Mutating an antibody Fv against a DeoR/GntR family regulator

A phenylalanine on a strand of the target lies among hydrophobic side chains, with a tyrosine and several acidic residues around them. The target is a DeoR/GntR family transcriptional regulator from Enterobacteriaceae, possibly a single domain of it, and the binder is an antibody Fv. All structures and binding changes here are computed predictions, not measurements.

Target sequence: MADFRADYLVTSVGAIESDGALMEFDVNEANVVKTMMAHARNILLVADHTKYHASAAVEIGNVAQVTALFTDELPPAALKSRLQDSQIEIILPQEDA

Starting design: VH: QVQLVQSGAEVKKPGSSVKVSCKASGGSSRKSLHSWVRQAPGQGLEWMGWIMQKIGLVNYAQKFQGRVIITADESSNTAYMELNSLKSEDTAVYYCAKDKVLLTFDEFGTLHMVFDIWGQGTMVTVSS VL: DIVLTQTPLSLPVSLGDQASISCRSSQSLLYGDGNSALHWYLQKPGQSPKLLIYKASTRASGVPDRFSGSGSGTDFTLKISRVEAEDLGVYFCSQETGGLTTTFGAGTKLELK

Folding the sequences together gives this model.
Amino acid sequence: MADFRADYLVTSVGAIESDGALMEFDVNEANVVKTMMAHARNILLVADHTKYHASAAVEIGNVAQVTALFTDELPPAALKSRLQDSQIEIILPQEDA
Amino acid sequence: QVQLVQSGAEVKKPGSSVKVSCKASGGSSRKSLHSWVRQAPGQGLEWMGWIMQKIGLVNYAQKFQGRVIITADESSNTAYMELNSLKSEDTAVYYCAKDKVLLTFDEFGTLHMVFDIWGQGTMVTVSS
Amino acid sequence: DIVLTQTPLSLPVSLGDQASISCRSSQSLLYGDGNSALHWYLQKPGQSPKLLIYKASTRASGVPDRFSGSGSGTDFTLKISRVEAEDLGVYFCSQETGGLTTTFGAGTKLELK
């Protein structure tokens, strides 16, 4: 993976903390995701609302590295403000009828 | 109801450029992603690229990399596609489309996009 | 590059016939969520394309149930149980790579005999 850079990475995480920390539960998965994030120019994060309230031990990065968040619900106010301040696009899918 | 309305037909000389506009209106008129797709007369569909309108992030099909510029104006809900160094082979109808985002919140997170709303198309003719 | 091969390229029918259109992918389109990133569009004469079926088998809103999609991985089929005049046009399959890039098949023209 050395010297290779991908234009886009689509990934998820185990938890997103209010200070923007991206967290994972398993050290091995955390190391893989962390390495992929370091080699991608743009990170598209796919995470539902349960990640805003989850607790995980392994920090893998910060939302400041993320280009866009694809989610089902807007984040809690503190996290939402941080995402907006970092110019991270928040994308919600349209509701099914 | 979201509608995409494109600028009118254009006739261009080889070597020039064209810029086609696509305005979103109605319903929830703000769009996160827009794609451009073209169709030469009697031919199939060819995806050119997309834009995340709010932040201006683009992804281009390799065939058009270096010749296509996709931009957006958030204040007017309008996306633009500019194609430079036109050749006769660029004669086509150019469509804008709204990308419908489909998500699966599984272990890895899965993203899919399909084109659910299309503009009416803009005919661009390149001739000497 | 992922190549989509549609067969047939032209499908002459009589109204009321069953029609079947094949799309084959050079690579598997199956994703970890169990869905295949293979979609179908219909372009009626003089009109913009319209989404017909997505994720191989899910009909888009307003699409009649005489349209069905099937398949997974590399081999996909679109069927029309009873062709009506409004179904005439060109059918395109498409694939997208995690929403990032899209390619289309060459199209299948459904036309009257």

Binder residues carry H: for the heavy chain or L: for the light chain, and target residues have no prefix. Numbering is sequential along each chain. In the starting design, which is the first lead, CDR-H3 covers that phenylalanine, F70, while CDR-H2 and CDR-L3 meet the tyrosine, Y8.

Is H:E107R favourable or unfavourable for binding? This CDR-H3 glutamate only grazes S12 and E29. The mutation is predicted to be neutral and is not kept. Arginine forms a salt bridge with E29, and H:F108 gains a backbone hydrogen bond with S12. Competition from water may limit their value.

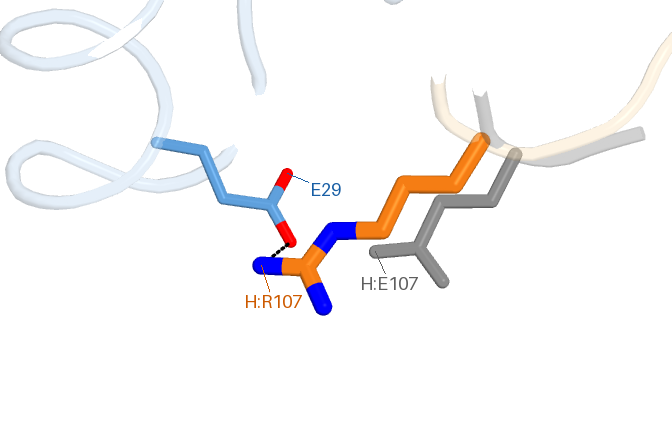
H:E107R beside target E29, with the old side chain gray, the new one orange and the target blue. Each close-up shows one of several predicted models, with close polar atoms joined by dashes; the text counts only contacts that most of the models share.

Would H:S32L, replacing a CDR-H1 serine that rests on I91, set the binder back? No, the prediction is more like standing still. Leucine finds no lasting contact, so its extra hydrophobic surface probably goes unused.

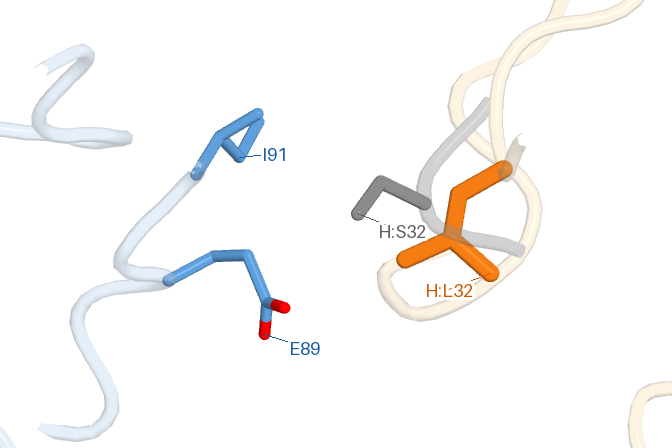
H:S32L with target E89 and I91.

Does H:T110S, at a CDR-H3 threonine that brushes V46, make a better or a worse binder? Neither; predicted binding stays comparable. Serine lightly touches V10 and V46, and the lost methyl group appears to matter little.

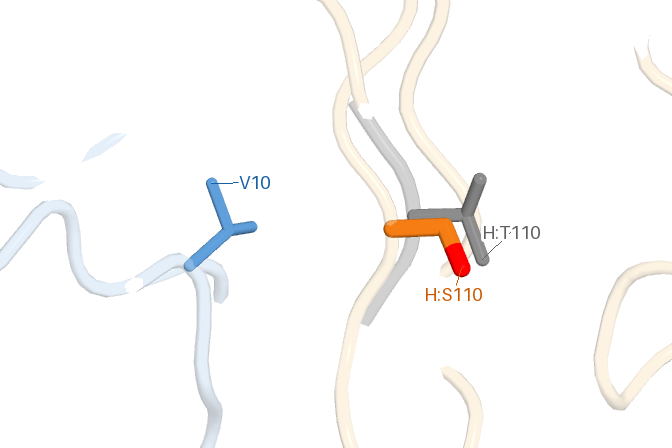
H:T110S with target V10.

How would H:D99N change the interaction, given that this CDR-H3 aspartate has no stable target contact? It is predicted to strengthen it, and this design becomes the current lead. Asparagine has no stable contact either, so the contacts do not explain the gain. Removing a charge near the loop's base might help it settle.

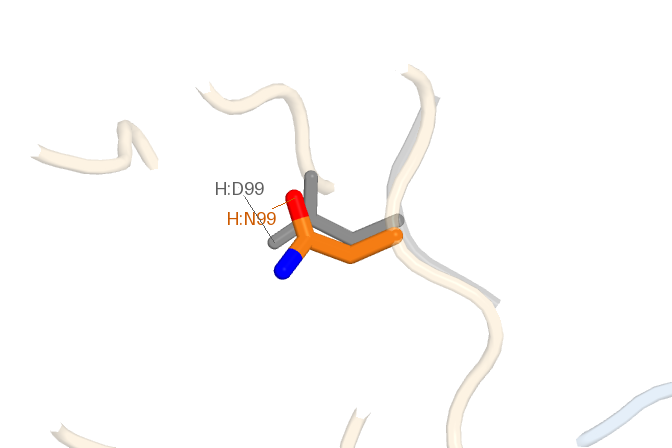
H:D99N, with no target residue close enough to draw.

Is H:L33T favourable or unfavourable, where the current lead's CDR-H1 leucine lies against I91? Unfavourable, by the prediction. Threonine loses that contact, the binder shifts on the target, and H:M52 leaves A68 and I91. A shorter, more polar side chain probably cannot support this hydrophobic edge.

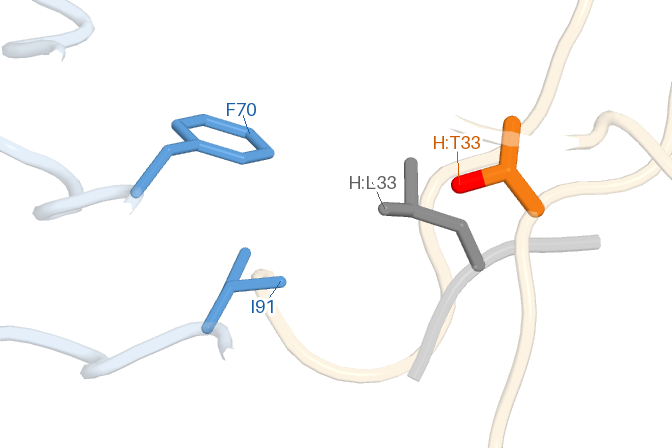
H:L33T with target F70 and I91.

Would H:E107R be a setback now that H:D99N is in place? Here the glutamate sits near E29, another negative charge. No, computed binding holds about level. Arginine again makes the salt bridge, but turning apparent repulsion into attraction seems worth little at this spot.

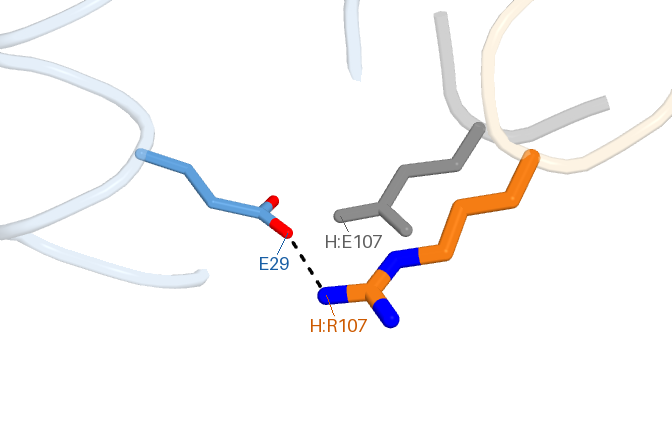
H:E107R with target E29.

Is the binder better or worse with L:T101P, at a CDR-L3 threonine with no steady hold on the target? It is predicted to be far worse. Proline makes no lasting contact, while H:M52 loses A68 and I91, and H:V101 loses F70. Proline restricts the backbone and removes its amide hydrogen, which may distort CDR-L3 and disturb the neighbouring heavy-chain loops.

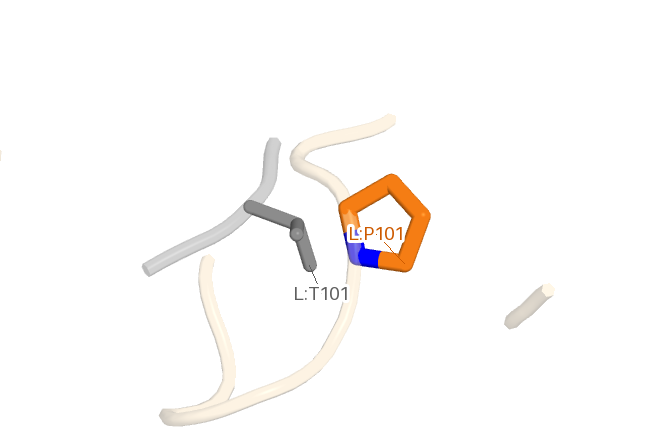
L:T101P, with the old binder overlaid on the new pose and no target residue near enough to draw.

What would H:F105P do to the interaction? This CDR-H3 phenylalanine nestles against V46, A47, D48, T71 and D72. The mutation is expected to weaken binding. Proline merely skims D48, and its small ring probably cannot fill the space that the aromatic ring occupies.

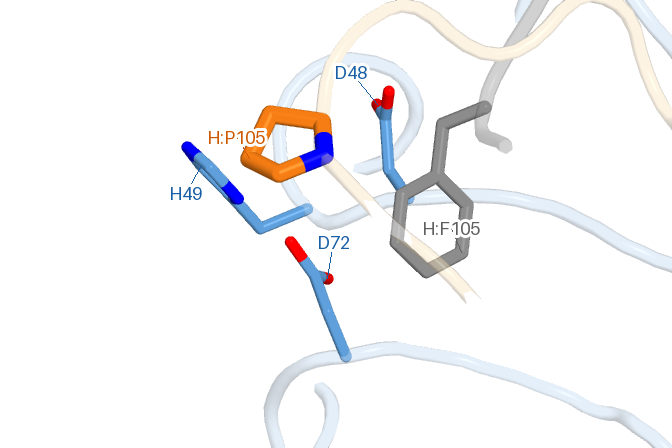
H:F105P with target D48, H49 and D72, the old binder overlaid on the new pose.

Is H:L111I favourable or unfavourable, at a CDR-H3 leucine already touching V10 and F70? Favourable, in the model, and it joins H:D99N in the current lead. Isoleucine keeps those partners and adds L44 and V46, although H:L103 lets go of V46. The volume is the same, so branching nearer the backbone probably fits these hydrophobic strands better.

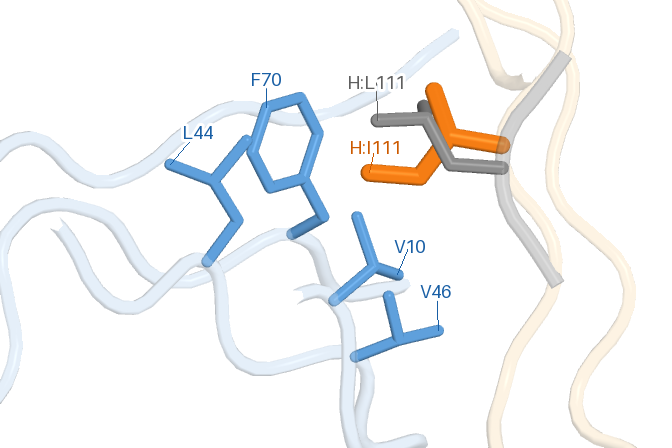
H:L111I with target V10, L44, V46 and F70.

Would H:R30H, at a CDR-H1 arginine with no regular target partner, lose ground? No, predicted binding stays about where it is. Histidine finds no partner either. Elsewhere H:L33 meets I91 and L:S61 meets D96, without evident benefit.

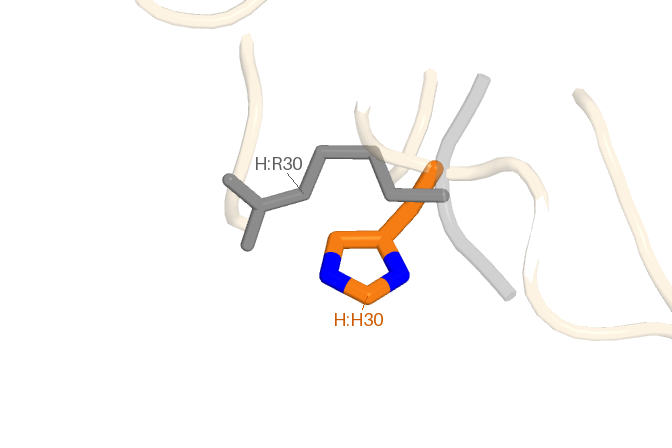
H:R30H, with no target residue close enough to draw.

Does H:G109Y give a better or a worse binder? This CDR-H3 glycine just reaches V10, S12 and V46. The prediction is a worse binder. Tyrosine presses against those residues and T11, but the backbone hydrogen bond between H:F108 and S12 disappears. The loop may need glycine's small size or flexibility more than it needs added packing.

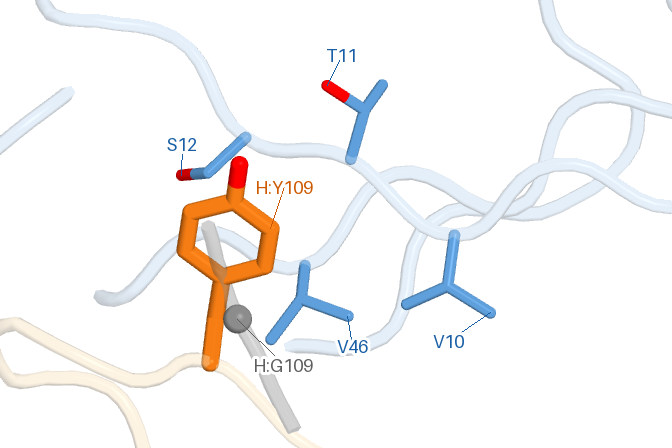
H:G109Y with target V10, T11, S12 and V46.

How would L:L100Q, at the CDR-L3 leucine that leans on Y8, change the interaction? It would weaken it, according to the model. Glutamine still lies against Y8, but a polar amide is probably a poorer partner for the ring and costs more to take out of water.

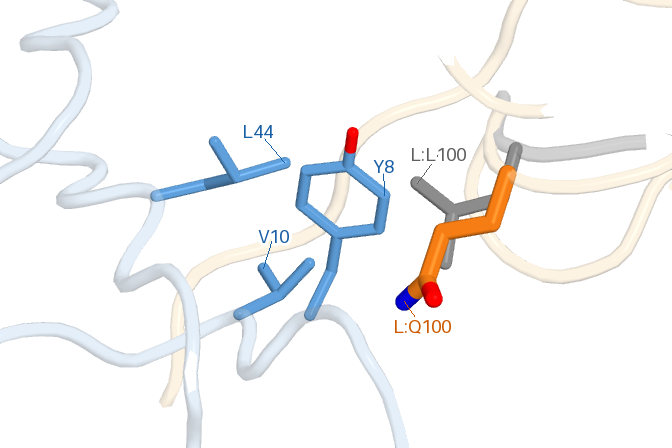
L:L100Q with target Y8, V10 and L44.

Is H:S32N favourable or unfavourable, now that this CDR-H1 serine has no steady contact in the current lead? Neither; it looks neutral in the prediction. Asparagine hydrogen-bonds to E89 and touches I91, but the new bond may only replace bonds to water.

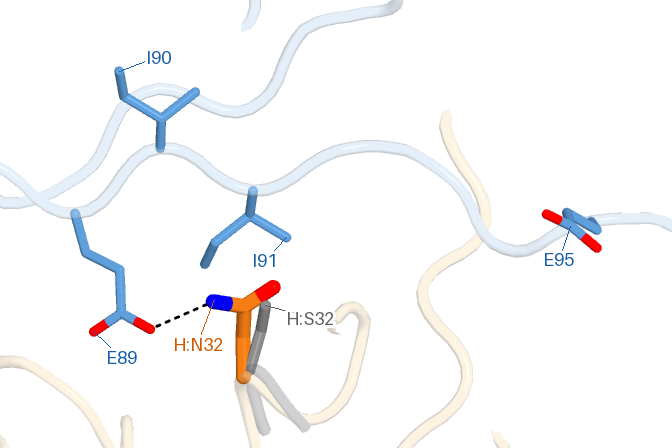
H:S32N with target E89, I90, I91 and E95.

Would L:G99N, at a CDR-L3 glycine lacking any lasting target contact, be a step backward? Yes, predicted binding worsens. Asparagine only brushes Y8, which does not explain the loss. The loop may favour a backbone shape that glycine adopts more easily.

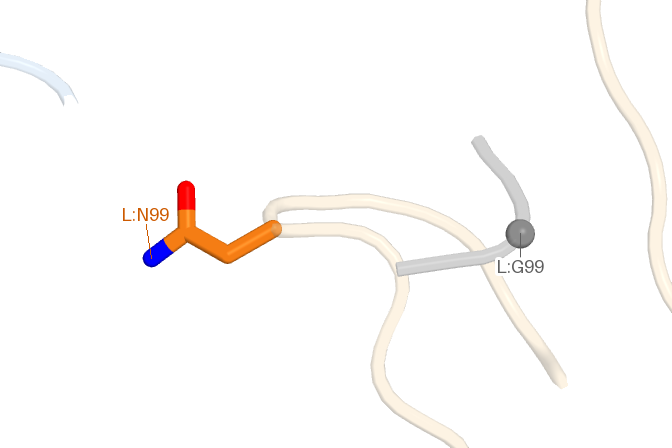
L:G99N, with the old binder overlaid on the new pose and no target residue near enough to draw.

Does H:F108R improve or worsen the binder, given that this CDR-H3 residue hydrogen-bonds to S12 backbone to backbone? Neither; modelled binding remains comparable. Arginine keeps the bond, which needs no side-chain atoms, and that probably explains the tolerance for such different chemistry.

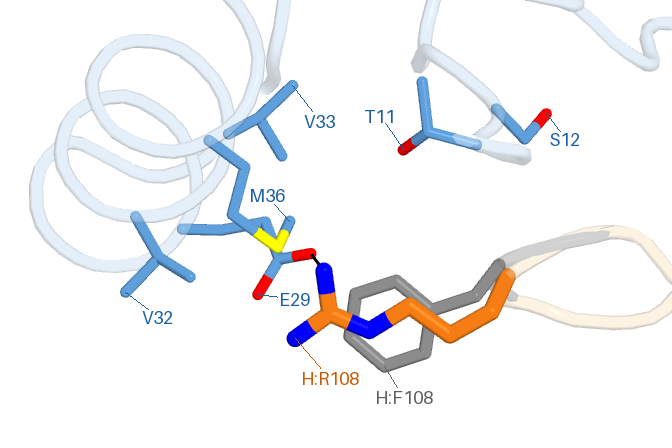
H:F108R with target T11, S12, E29, V32, V33 and M36.

What would H:T104L, at a CDR-H3 threonine in glancing contact with V46, do to the interaction? It is predicted to weaken it. Leucine also scarcely touches V46. Elsewhere H:K31 gains contacts with I91 and the target's L92, while H:I55 loses its backbone hydrogen bond to E89. The cost may lie in this rearrangement, though the contacts do not settle it.

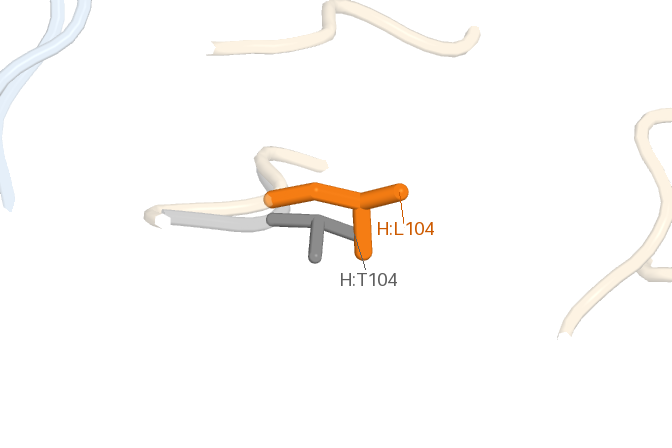
H:T104L, with no target residue close enough to draw.

Is H:F105I favourable or unfavourable, replacing the CDR-H3 ring that spans V46, A47, D48, T71 and D72? Strongly unfavourable, by the prediction. Isoleucine retains only D48 and D72, H:L103 comes off F70, and H:F108 loses its bond to S12. As with proline, the missing broad, flat ring is the likely cause, and the disruption along the loop may explain the larger loss.

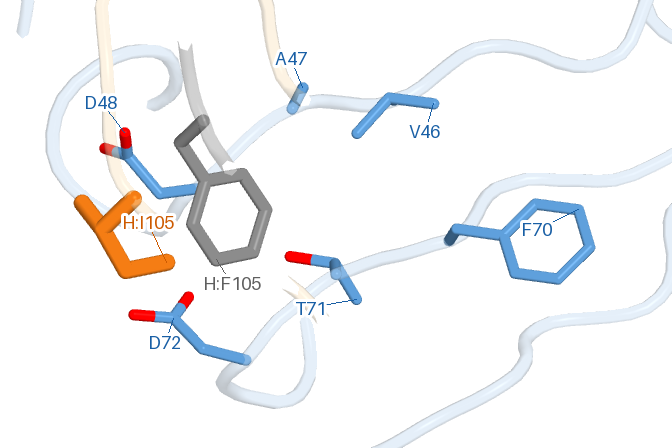
H:F105I with target V46, A47, D48, F70, T71 and D72.

Would H:E107D, shortening the CDR-H3 glutamate near E29, be a step backward? No, expected binding hardly moves, and the current lead stands. Aspartate leaves a negative charge near E29. Together with the arginine steps, this suggests that the pairing counts for little.

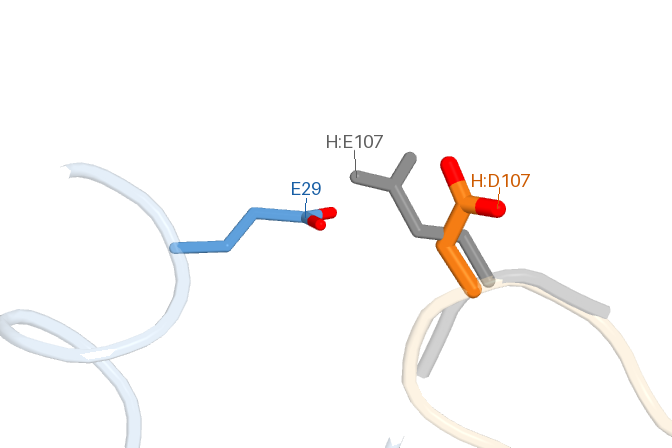
H:E107D with target E29.

Which design comes out best overall? It is H:D99N/H:L111I, which is predicted to bind better than the start and has a confidently modelled interface.

Final design: VH: QVQLVQSGAEVKKPGSSVKVSCKASGGSSRKSLHSWVRQAPGQGLEWMGWIMQKIGLVNYAQKFQGRVIITADESSNTAYMELNSLKSEDTAVYYCAKNKVLLTFDEFGTIHMVFDIWGQGTMVTVSS VL: DIVLTQTPLSLPVSLGDQASISCRSSQSLLYGDGNSALHWYLQKPGQSPKLLIYKASTRASGVPDRFSGSGSGTDFTLKISRVEAEDLGVYFCSQETGGLTTTFGAGTKLELK

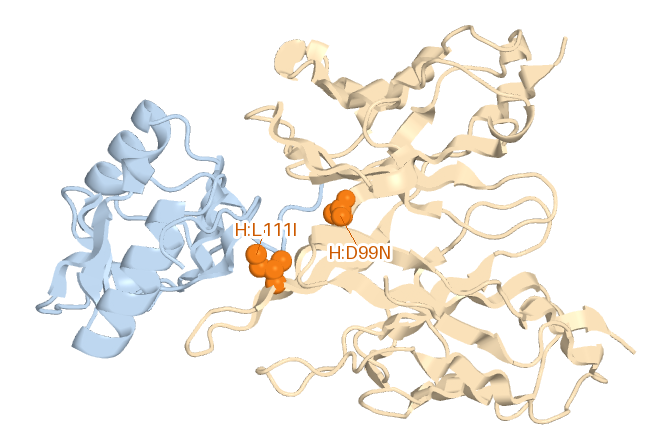
The final complex, with the target pale blue, the binder pale orange and the side chains of H:D99N/H:L111I as orange spheres.

What does this target want from a binder? The predictions favour closely fitted hydrophobic side chains across its strands. In CDR-H3, that means an aromatic ring at H:F105 and a branched aliphatic side chain at H:I111, with H:V101, H:L103 and H:M113 around F70. H:M52 covers A68, F70 and I91, and leucine is preferred to threonine at nearby H:L33. Y8 is enclosed by H:W50, H:L57, H:N59 and L:L100, where leucine fares better than glutamine. Backbone hydrogen bonds from H:V58 to Y8, H:I55 to E89 and H:F108 to S12 accompany this packing, as does a salt bridge from H:K98 to D96.

Away from direct contact, the predictions favour neutral H:N99 over aspartate. They argue against tyrosine at H:G109, leucine at H:T104, asparagine at L:G99 and especially proline at L:T101, probably because loop shape matters. A new salt bridge to E29 or a new side-chain hydrogen bond to E89 brings no clear predicted gain, so preserving the loops and refining their hydrophobic fit looks more promising than adding polar contacts.